# Fv substitutions against an Actinomycetes response regulator receiver domain-containing protein

Target, a response regulator receiver domain-containing protein from Actinomycetes: MVRDDGAGPARVLIADQDPRVRAALRAFLRAHPGFDVVAEAGSSTAALTLARECGPTVALVDVSQLDKGERLELVRALTGELRIPVVAIGFEGRVRAGALEAGAFRFLDKGSVSDLLLPALEQAAEHVA

Starting Fv, with VH and VL each numbered sequentially: VH: QVQLQESGPGLVKPSETLSLTCTVSGFSISYALLHWVRQAPGKGLEWLGVILSSGTTRYNTPFTSRLTISVDTSKNQFSLKLSSVTAADTAVYYCARRSHRGESHWGQGTLVTVSS VL: EIVLTQSPDFQSVTPKEKVTITCRASQSVNWFLHWYQQKPDQSPKLLIKHASTLQSGIPSRFSGSGSGTDFTLTINSLEAEDAATYYCQQIFGNPTTFGQGTKLEIK

Structure prediction before any mutation:
Amino acid sequence: MVRDDGAGPARVLIADQDPRVRAALRAFLRAHPGFDVVAEAGSSTAALTLARECGPTVALVDVSQLDKGERLELVRALTGELRIPVVAIGFEGRVRAGALEAGAFRFLDKGSVSDLLLPALEQAAEHVA
Amino acid sequence: QVQLQESGPGLVKPSETLSLTCTVSGFSISYALLHWVRQAPGKGLEWLGVILSSGTTRYNTPFTSRLTISVDTSKNQFSLKLSSVTAADTAVYYCARRSHRGESHWGQGTLVTVSS
Amino acid sequence: EIVLTQSPDFQSVTPKEKVTITCRASQSVNWFLHWYQQKPDQSPKLLIKHASTLQSGIPSRFSGSGSGTDFTLTINSLEAEDAATYYCQQIFGNPTTFGQGTKLEIK
Repeated sequence: MVRDDGAGPARVLIADQDPRVRAALRAFLRAHPGFDVVAEAGSSTAALTLARECGPTVALVDVSQLDKGERLELVRALTGELRIPVVAIGFEGRVRAGALEAGAFRFLDKGSVSDLLLPALEQAAEHVA
Repeated sequence: QVQLQESGPGLVKPSETLSLTCTVSGFSISYALLHWVRQAPGKGLEWLGVILSSGTTRYNTPFTSRLTISVDTSKNQFSLKLSSVTAADTAVYYCARRSHRGESHWGQGTLVTVSS
Repeated sequence: EIVLTQSPDFQSVTPKEKVTITCRASQSVNWFLHWYQQKPDQSPKLLIKHASTLQSGIPSRFSGSGSGTDFTLTINSLEAEDAATYYCQQIFGNPTTFGQGTKLEIK
């Protein structure tokens, strides 16, 4: 490994069940030079496999599925052993509290993503002053 | 290699504006996140604020009415302006950045003294 | 605002001893806590990110542990060059905050 001088973009994993949402998020992030989408997954199993294979520096995880504790378990797995910071997105309420309890760095309401996503991902990926 | 260097006047009169520049190299300023931190003599570290690559700024609560952080991408420079200074603003001022791969980069700091 | 309280404020230590510095947060910051070393007249240097991840180039005698509200920086077999002030920082809440510092001196 040559020196890490911080010149490269944040390496993003997108985990969202809806392929149209993944495509929109990918396009949005790719319009900004600070981000490189290195993996996309529709399932938690695929997200974990790709996280290990591609080495993302930050993960964007949709947790809006009702009675789908599997996405919170994905958040726990990413933040636990893998130590990948997670920005969770979903609808407010119990899902927000659950995502933060599972170890998410930030939770964003799905209606606010266009305004708040880039700052949240930046902060998660570059988390030191 | 990443380098950050603070510069500006070392002496500022009370009630005037403290103005500092952080000149950077070795990384793309277009996706950089940069913090300003200060340290009063003999005291601890105090976070002032941050500018994100989007241009969004966030300021520590006591400074929201007096602090402006900005960037000039054509000059590879970040700026800090703190208005209406008093002796309590005497400190070493640092600019700092951390890569998403874990390296931490701080300027060497510049002392600003607020004195009549 | 999340307050970080370090303990002790000051400690005079003999080389080769094990040193433990604690940082307590007023509310949970999960694992989003960093440790810095600052030597006199120098800028702070990041030692440990995310509670326990040792930064590249930092000697293995440094380690960090904890999550939630209680965190520990440990220096195994202190060396003379470790005389410095140590700060914790949380990056979970807005604003980010630092602990008040722990100064270590060598006997």

All structures and binding effects here were predicted by a model, and experiments might show otherwise.

## VH A32V + VH E103D

VH A32V + VH E103D had a negative predicted effect, so the starting Fv remained the template, the best design so far. VH A32 had no consistent target contact, and VH E103 only grazed target D5. The mutant could not be placed reliably, which these sparse contacts did not explain.

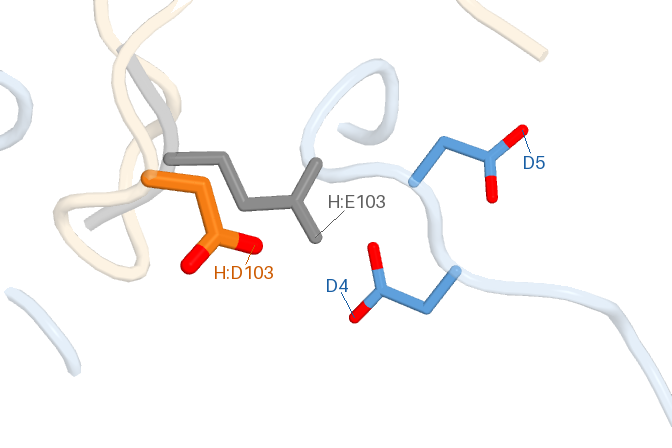
VH E103D near target D4 and D5, with the old side chain gray, the new one orange and target residues blue. Dashes in these pictures mark polar contacts in a single prediction; only those that persist from model to model count as bonds in the text.

## VH L33I + VH R98T

VH L33I + VH R98T was more likely to bind, by the model, and became the template. VH I33 kept leucine's contact with target E126 but not E122. VH R98 had rested against target V128, whereas threonine only brushed V128 and E126.

The Fv shifted: VH F27 reached target D4 and VH S54 gained a backbone hydrogen bond to target E122, while contacts with target G6 and A7 were lost. This repositioning may have supplied the benefit, though neither substitution was tested alone.

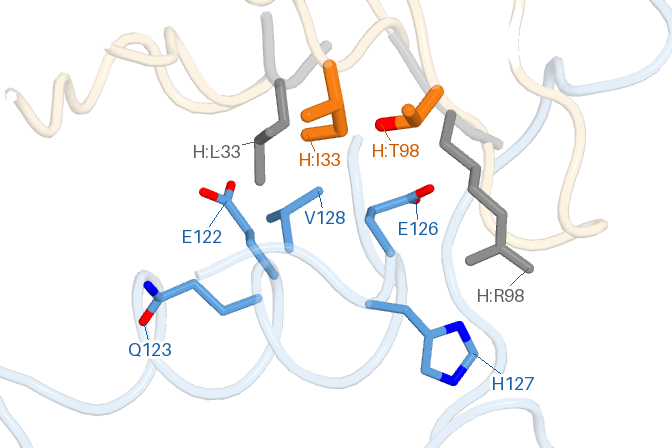
VH L33I + VH R98T with target E122, Q123 and E126 to V128.

## VH S54E + VL N94S

The mutant VH S54E + VL N94S was expected to be a much weaker binder and had no dependable placement. VH S54 had hydrogen-bonded to target E122 through backbone and side chain, while VL N94 skimmed target A129. Replacing a hydroxyl donor with a carboxylate beside E122 plausibly introduced repulsion.

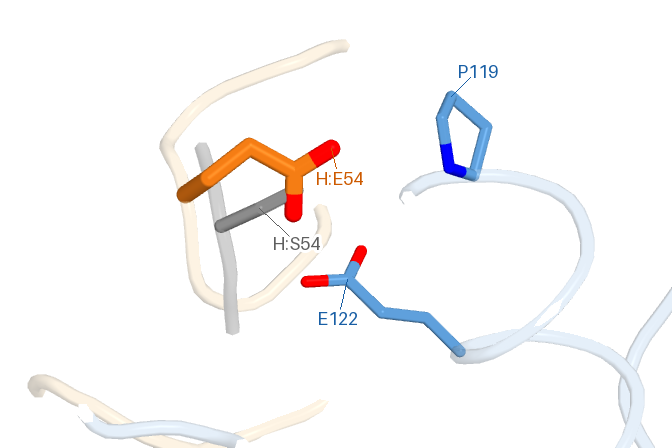
VH S54E laid onto the template's pose, beside target P119 and E122.

## VH H100F + VL I91R

The predicted effect of VH H100F + VL I91R was strongly negative, and the binding mode became uncertain. VH H100 had nestled among target G8, T57, A125 and E126, hydrogen-bonding to the last. VL I91 had lain against target H127. Phenylalanine lacks histidine's polar nitrogens, and arginine brings charge to a formerly nonpolar position, so either could have hurt.

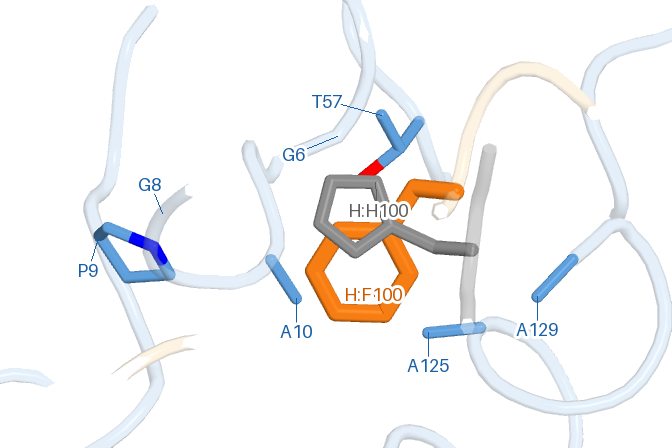
VH H100F among target G8, P9, A10, T57 and A125.

## VH H100F + VH E103F

By the model, VH H100F + VH E103F was far less likely to bind. No clear complex emerged. The histidine that bonded to target E126 was again missing, along with the glutamate near target D5. The repeat suggested that VH 100 needed a polar ring, without isolating that substitution.

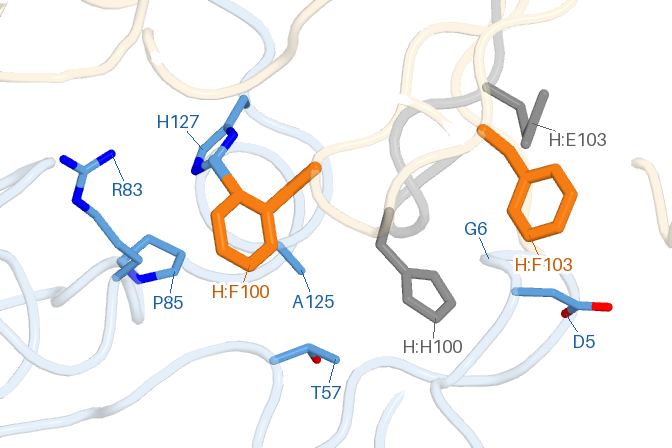
VH H100F + VH E103F with target D5, G6, T57, A125 and H127.

## VL F92L + VL T96I

VL F92L + VL T96I gave an expected weaker binder. VL L92 retained the contact with target F105 and the backbone hydrogen bond to target R106. VL I96 met target V128, where threonine had only skirted A129. Contacts also appeared elsewhere, leaving the decline unexplained, although leucine may have matched F105 less well than an aromatic ring.

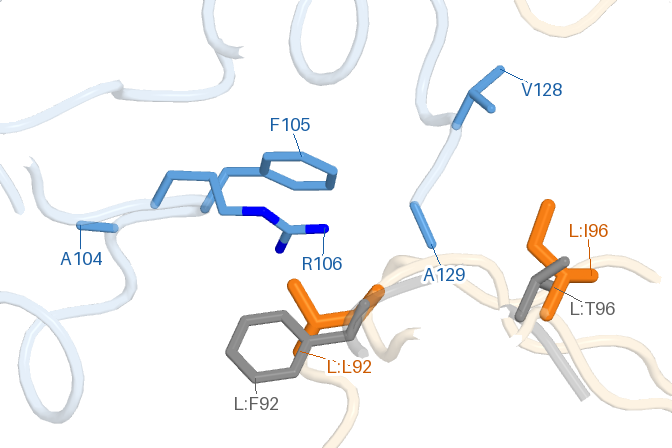
VL F92L + VL T96I beside target F105, R106, V128 and A129.

## VH R58N + VL G93K

For VH R58N + VL G93K, the predicted effect was negative. VH R58 had leaned on target Q123, which the shorter asparagine scarcely reached, although VH L52 gained contact there. VL 93 stayed marginal, near target A129. Reduced reach at VH 58 was one possible cause.

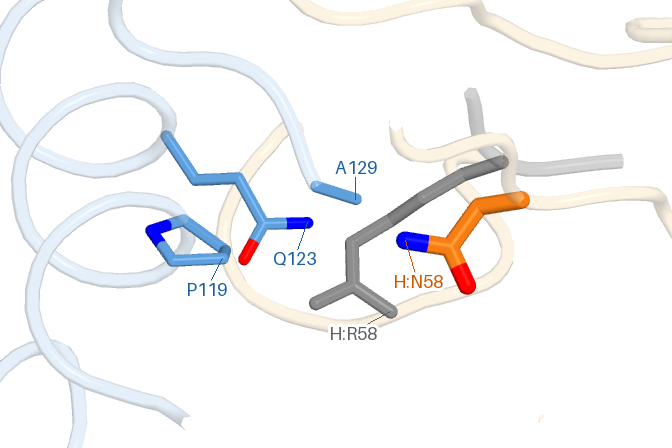
VH R58N with target P119, Q123 and A129.

## VH S28I + VH T98L

With VH S28I + VH T98L, the model found binding much less likely and settled on no reliable arrangement. VH S28 had lightly touched target D4, as VH T98 had target E126 and V128. Both small hydroxyl side chains became larger hydrophobes near acidic residues, possibly a poor match.

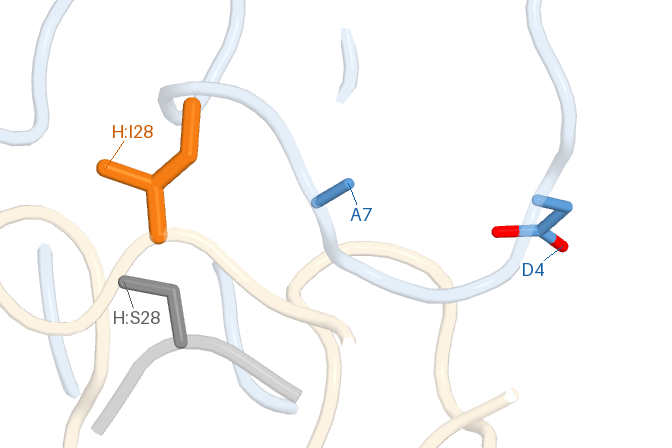
VH S28I near target D4 and A7.

## VH E103Y + VL S52Y

VH E103Y + VL S52Y had a large negative predicted effect. The original residues had been peripheral, VH E103 by target D5 and VL S52 by target R83. The rings may have crowded the rim, but the mutant's structure was too uncertain to tell.

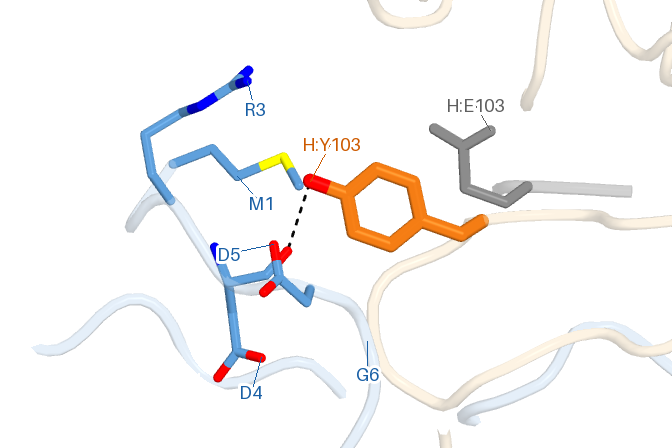
VH E103Y with target M1 and R3 to G6.

## VH Y31P + VH T98Y

A much weaker binder was expected from VH Y31P + VH T98Y, which lacked a well-defined orientation. Proline removed the ring that had covered target P33 and may have distorted CDR-H1. Tyrosine at VH 98 may have fitted poorly beside target E126 and V128, where flexible arginine had once been accommodated.

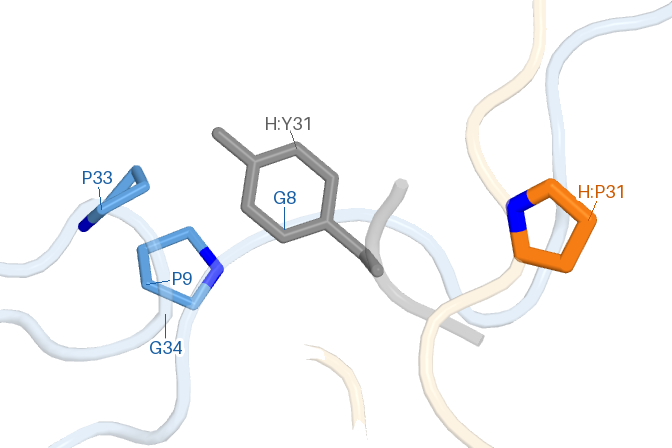
VH Y31P laid onto the template's pose, near target G8, P9, P33 and G34.

## VH G26D + VH E103Y

The model rated VH G26D + VH E103Y far less likely to bind and could not position it reliably. VH G26 had grazed target V2 and D4, so aspartate may have met repulsion. Every mutant replacing VH E103, near target D5, had fared poorly, but each carried a second substitution.

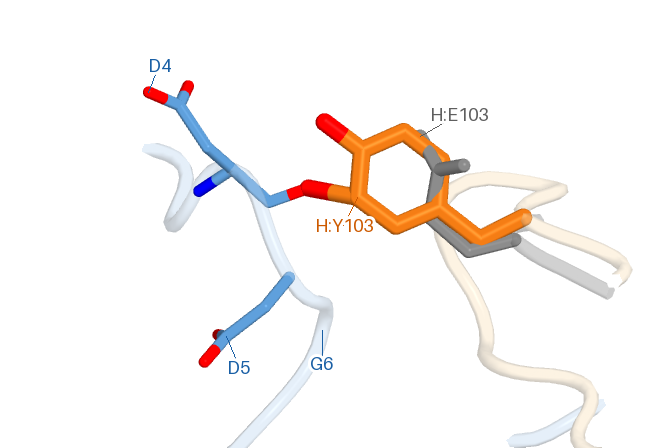
VH E103Y beside target D4, D5 and G6.

## VH L52I + VH R101T

The prediction for VH L52I + VH R101T was sharply negative, with no trustworthy complex. VH L52 had sat against target P119 and E122, while VH R101 had no persistent partner. Altered branching or lost positive charge near an acidic surface might have mattered, but the contacts did not explain so large a drop.

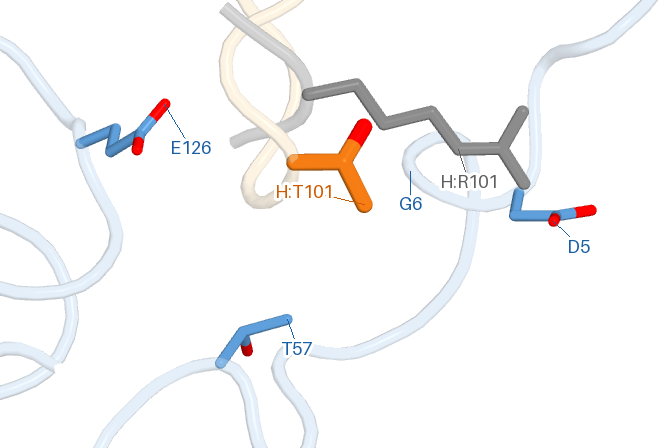
VH R101T with target D5, G6, T57 and E126.

## VH R97Y + VL I91M

VH R97Y + VL I91M was expected to bind more weakly. VH R97's salt bridge to target D4 gave way to faint tyrosine contacts with target G6 and A7, and VH F27 also left D4. VL M91 kept target H127 and added V128. The losses around D4 may have outweighed that gain.

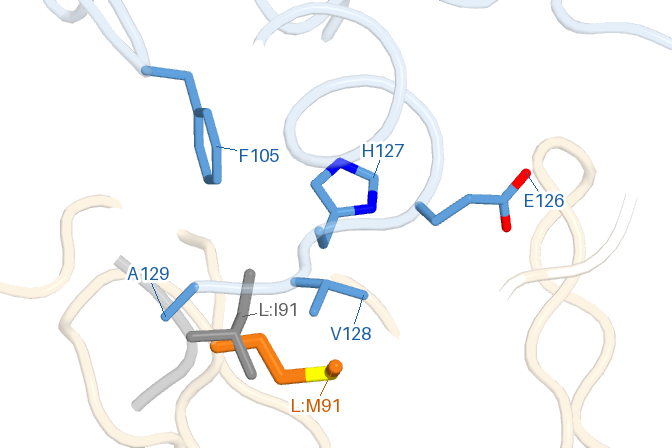
VL I91M among target F105 and E126 to A129.

## VL N30L + VL H50M

VL N30L + VL H50M made binding far less likely, by the model, and left the complex unresolved. VL N30 had only approached target T79 and G103. VL H50 had hydrogen-bonded to target H127 and, through its backbone, to target R83. Methionine probably could not replace the side-chain bond.

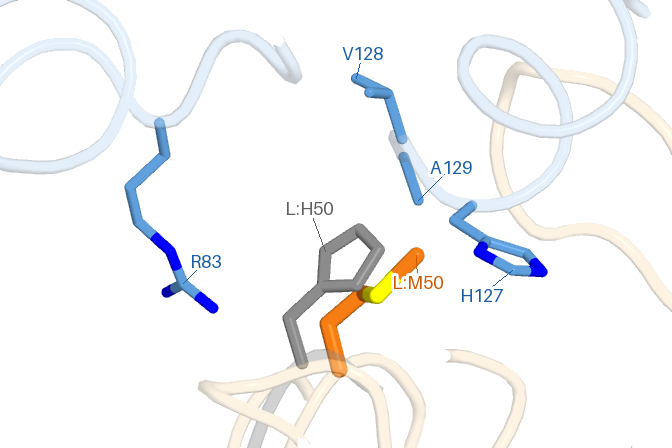
VL H50M near target R83, H127, V128 and A129.

## VH S30K + VL N30Q

The predicted effect of VH S30K + VL N30Q was positive, and both substitutions entered the template. VL Q30 settled against target G103, which asparagine had hardly reached, and VL W31 gained contact with target T79. Neither residue at VH 30 engaged the target consistently in this comparison. The longer amide offered a plausible explanation, though lysine could also have contributed.

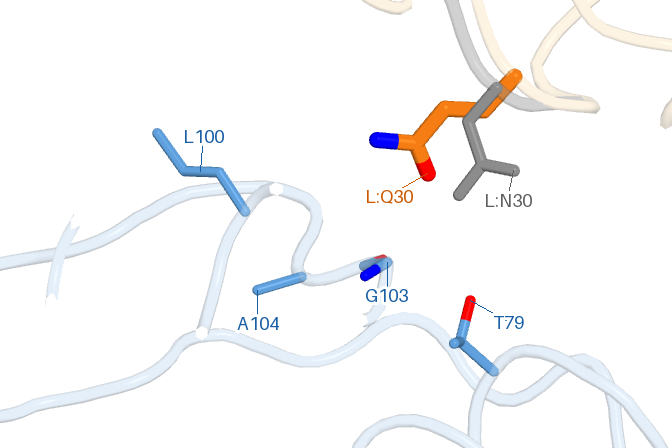
VL N30Q with target T79, L100, G103 and A104.

## VH R58Y + VH S104P

VH R58Y + VH S104P was expected to be a much stronger binder and became the template. VH Y58 stayed against target Q123 without arginine's hydrogen bond. VH P104 just reached target H127, whereas serine had no regular contact.

VH T98 gained a hydrogen bond to target E126 and VH L52 met target Q123, while contacts with target T57 and T79 were lost. Tyrosine may have offered a broader packing surface and proline may have stiffened CDR-H3, but their contributions were not separated.

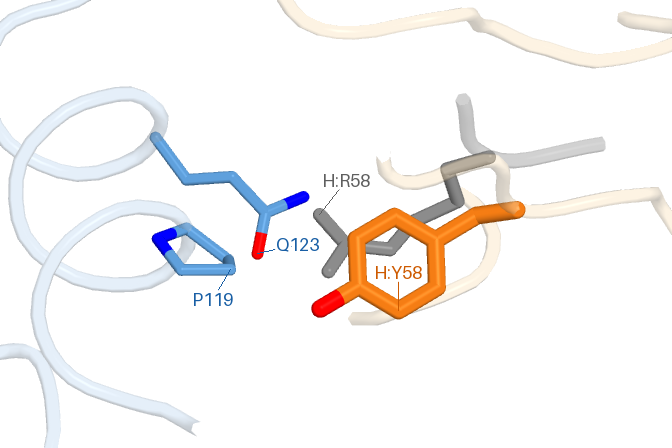
VH R58Y beside target P119 and Q123.

## VH Y31G + VH L52N

VH Y31G + VH L52N had a strongly negative predicted effect and was not kept. Glycine lost tyrosine's contacts with target P33 and G34. VH N52 hydrogen-bonded to target E122 but gave up leucine's contacts with P119 and Q123. The bonds from VH S54 to target E122 and VH H35 to target E126 also vanished, suggesting that the new bond could not offset the wider disruption.

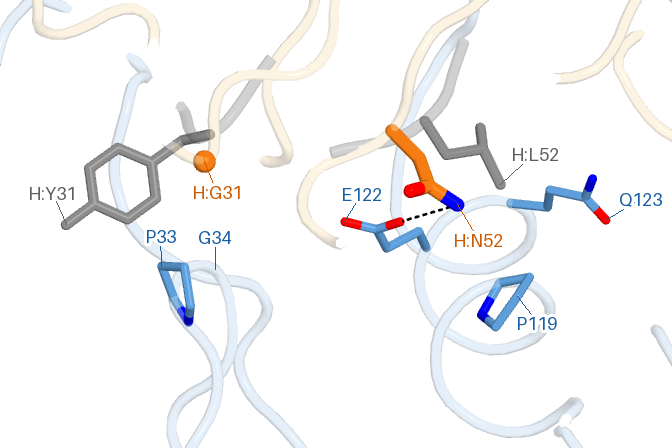
VH Y31G + VH L52N with target P33, G34, P119, E122 and Q123.

## VH S30K + L33I + R58Y + R98T + S104P with VL N30Q

The best design overall combined these substitutions and was far more likely to bind than the starting Fv, by the model.

Final Fv: VH: QVQLQESGPGLVKPSETLSLTCTVSGFSIKYAILHWVRQAPGKGLEWLGVILSSGTTYYNTPFTSRLTISVDTSKNQFSLKLSSVTAADTAVYYCARTSHRGEPHWGQGTLVTVSS VL: EIVLTQSPDFQSVTPKEKVTITCRASQSVQWFLHWYQQKPDQSPKLLIKHASTLQSGIPSRFSGSGSGTDFTLTINSLEAEDAATYYCQQIFGNPTTFGQGTKLEIK

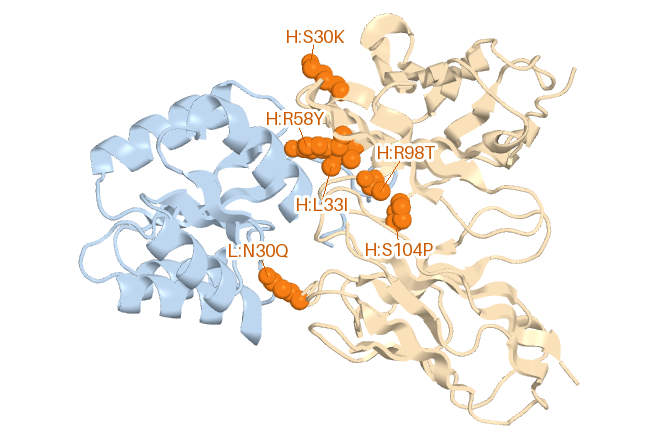
The final complex, with the target pale blue, the Fv pale orange and side chains that differ from the start as orange spheres.

In this confidently modelled interface, the predictions favored hydrogen-bond donors facing the target's acids: VH S53 and S54 at target E122, and VH H35 and T98 at target E126. They also favored histidines, with VH H100 beside target P9, A10 and A125, and VL H34 and H50 at target H127.

Around these, the preferred side chains were mostly aromatic or hydrophobic: VH Y31 on target P33 and G34, VH L52 on target P119, VH Y58 on target Q123, and VL W31, F32 and F92 across target P85 and F105. Glutamine at VL 30 reached target G103 and A104.

Although substitutions always came in pairs, the predictions argued against placing an acid beside target E122, making VH H100 or VL H50 nonpolar, putting large hydrophobes at VH 98, or replacing VH Y31, L52 or E103.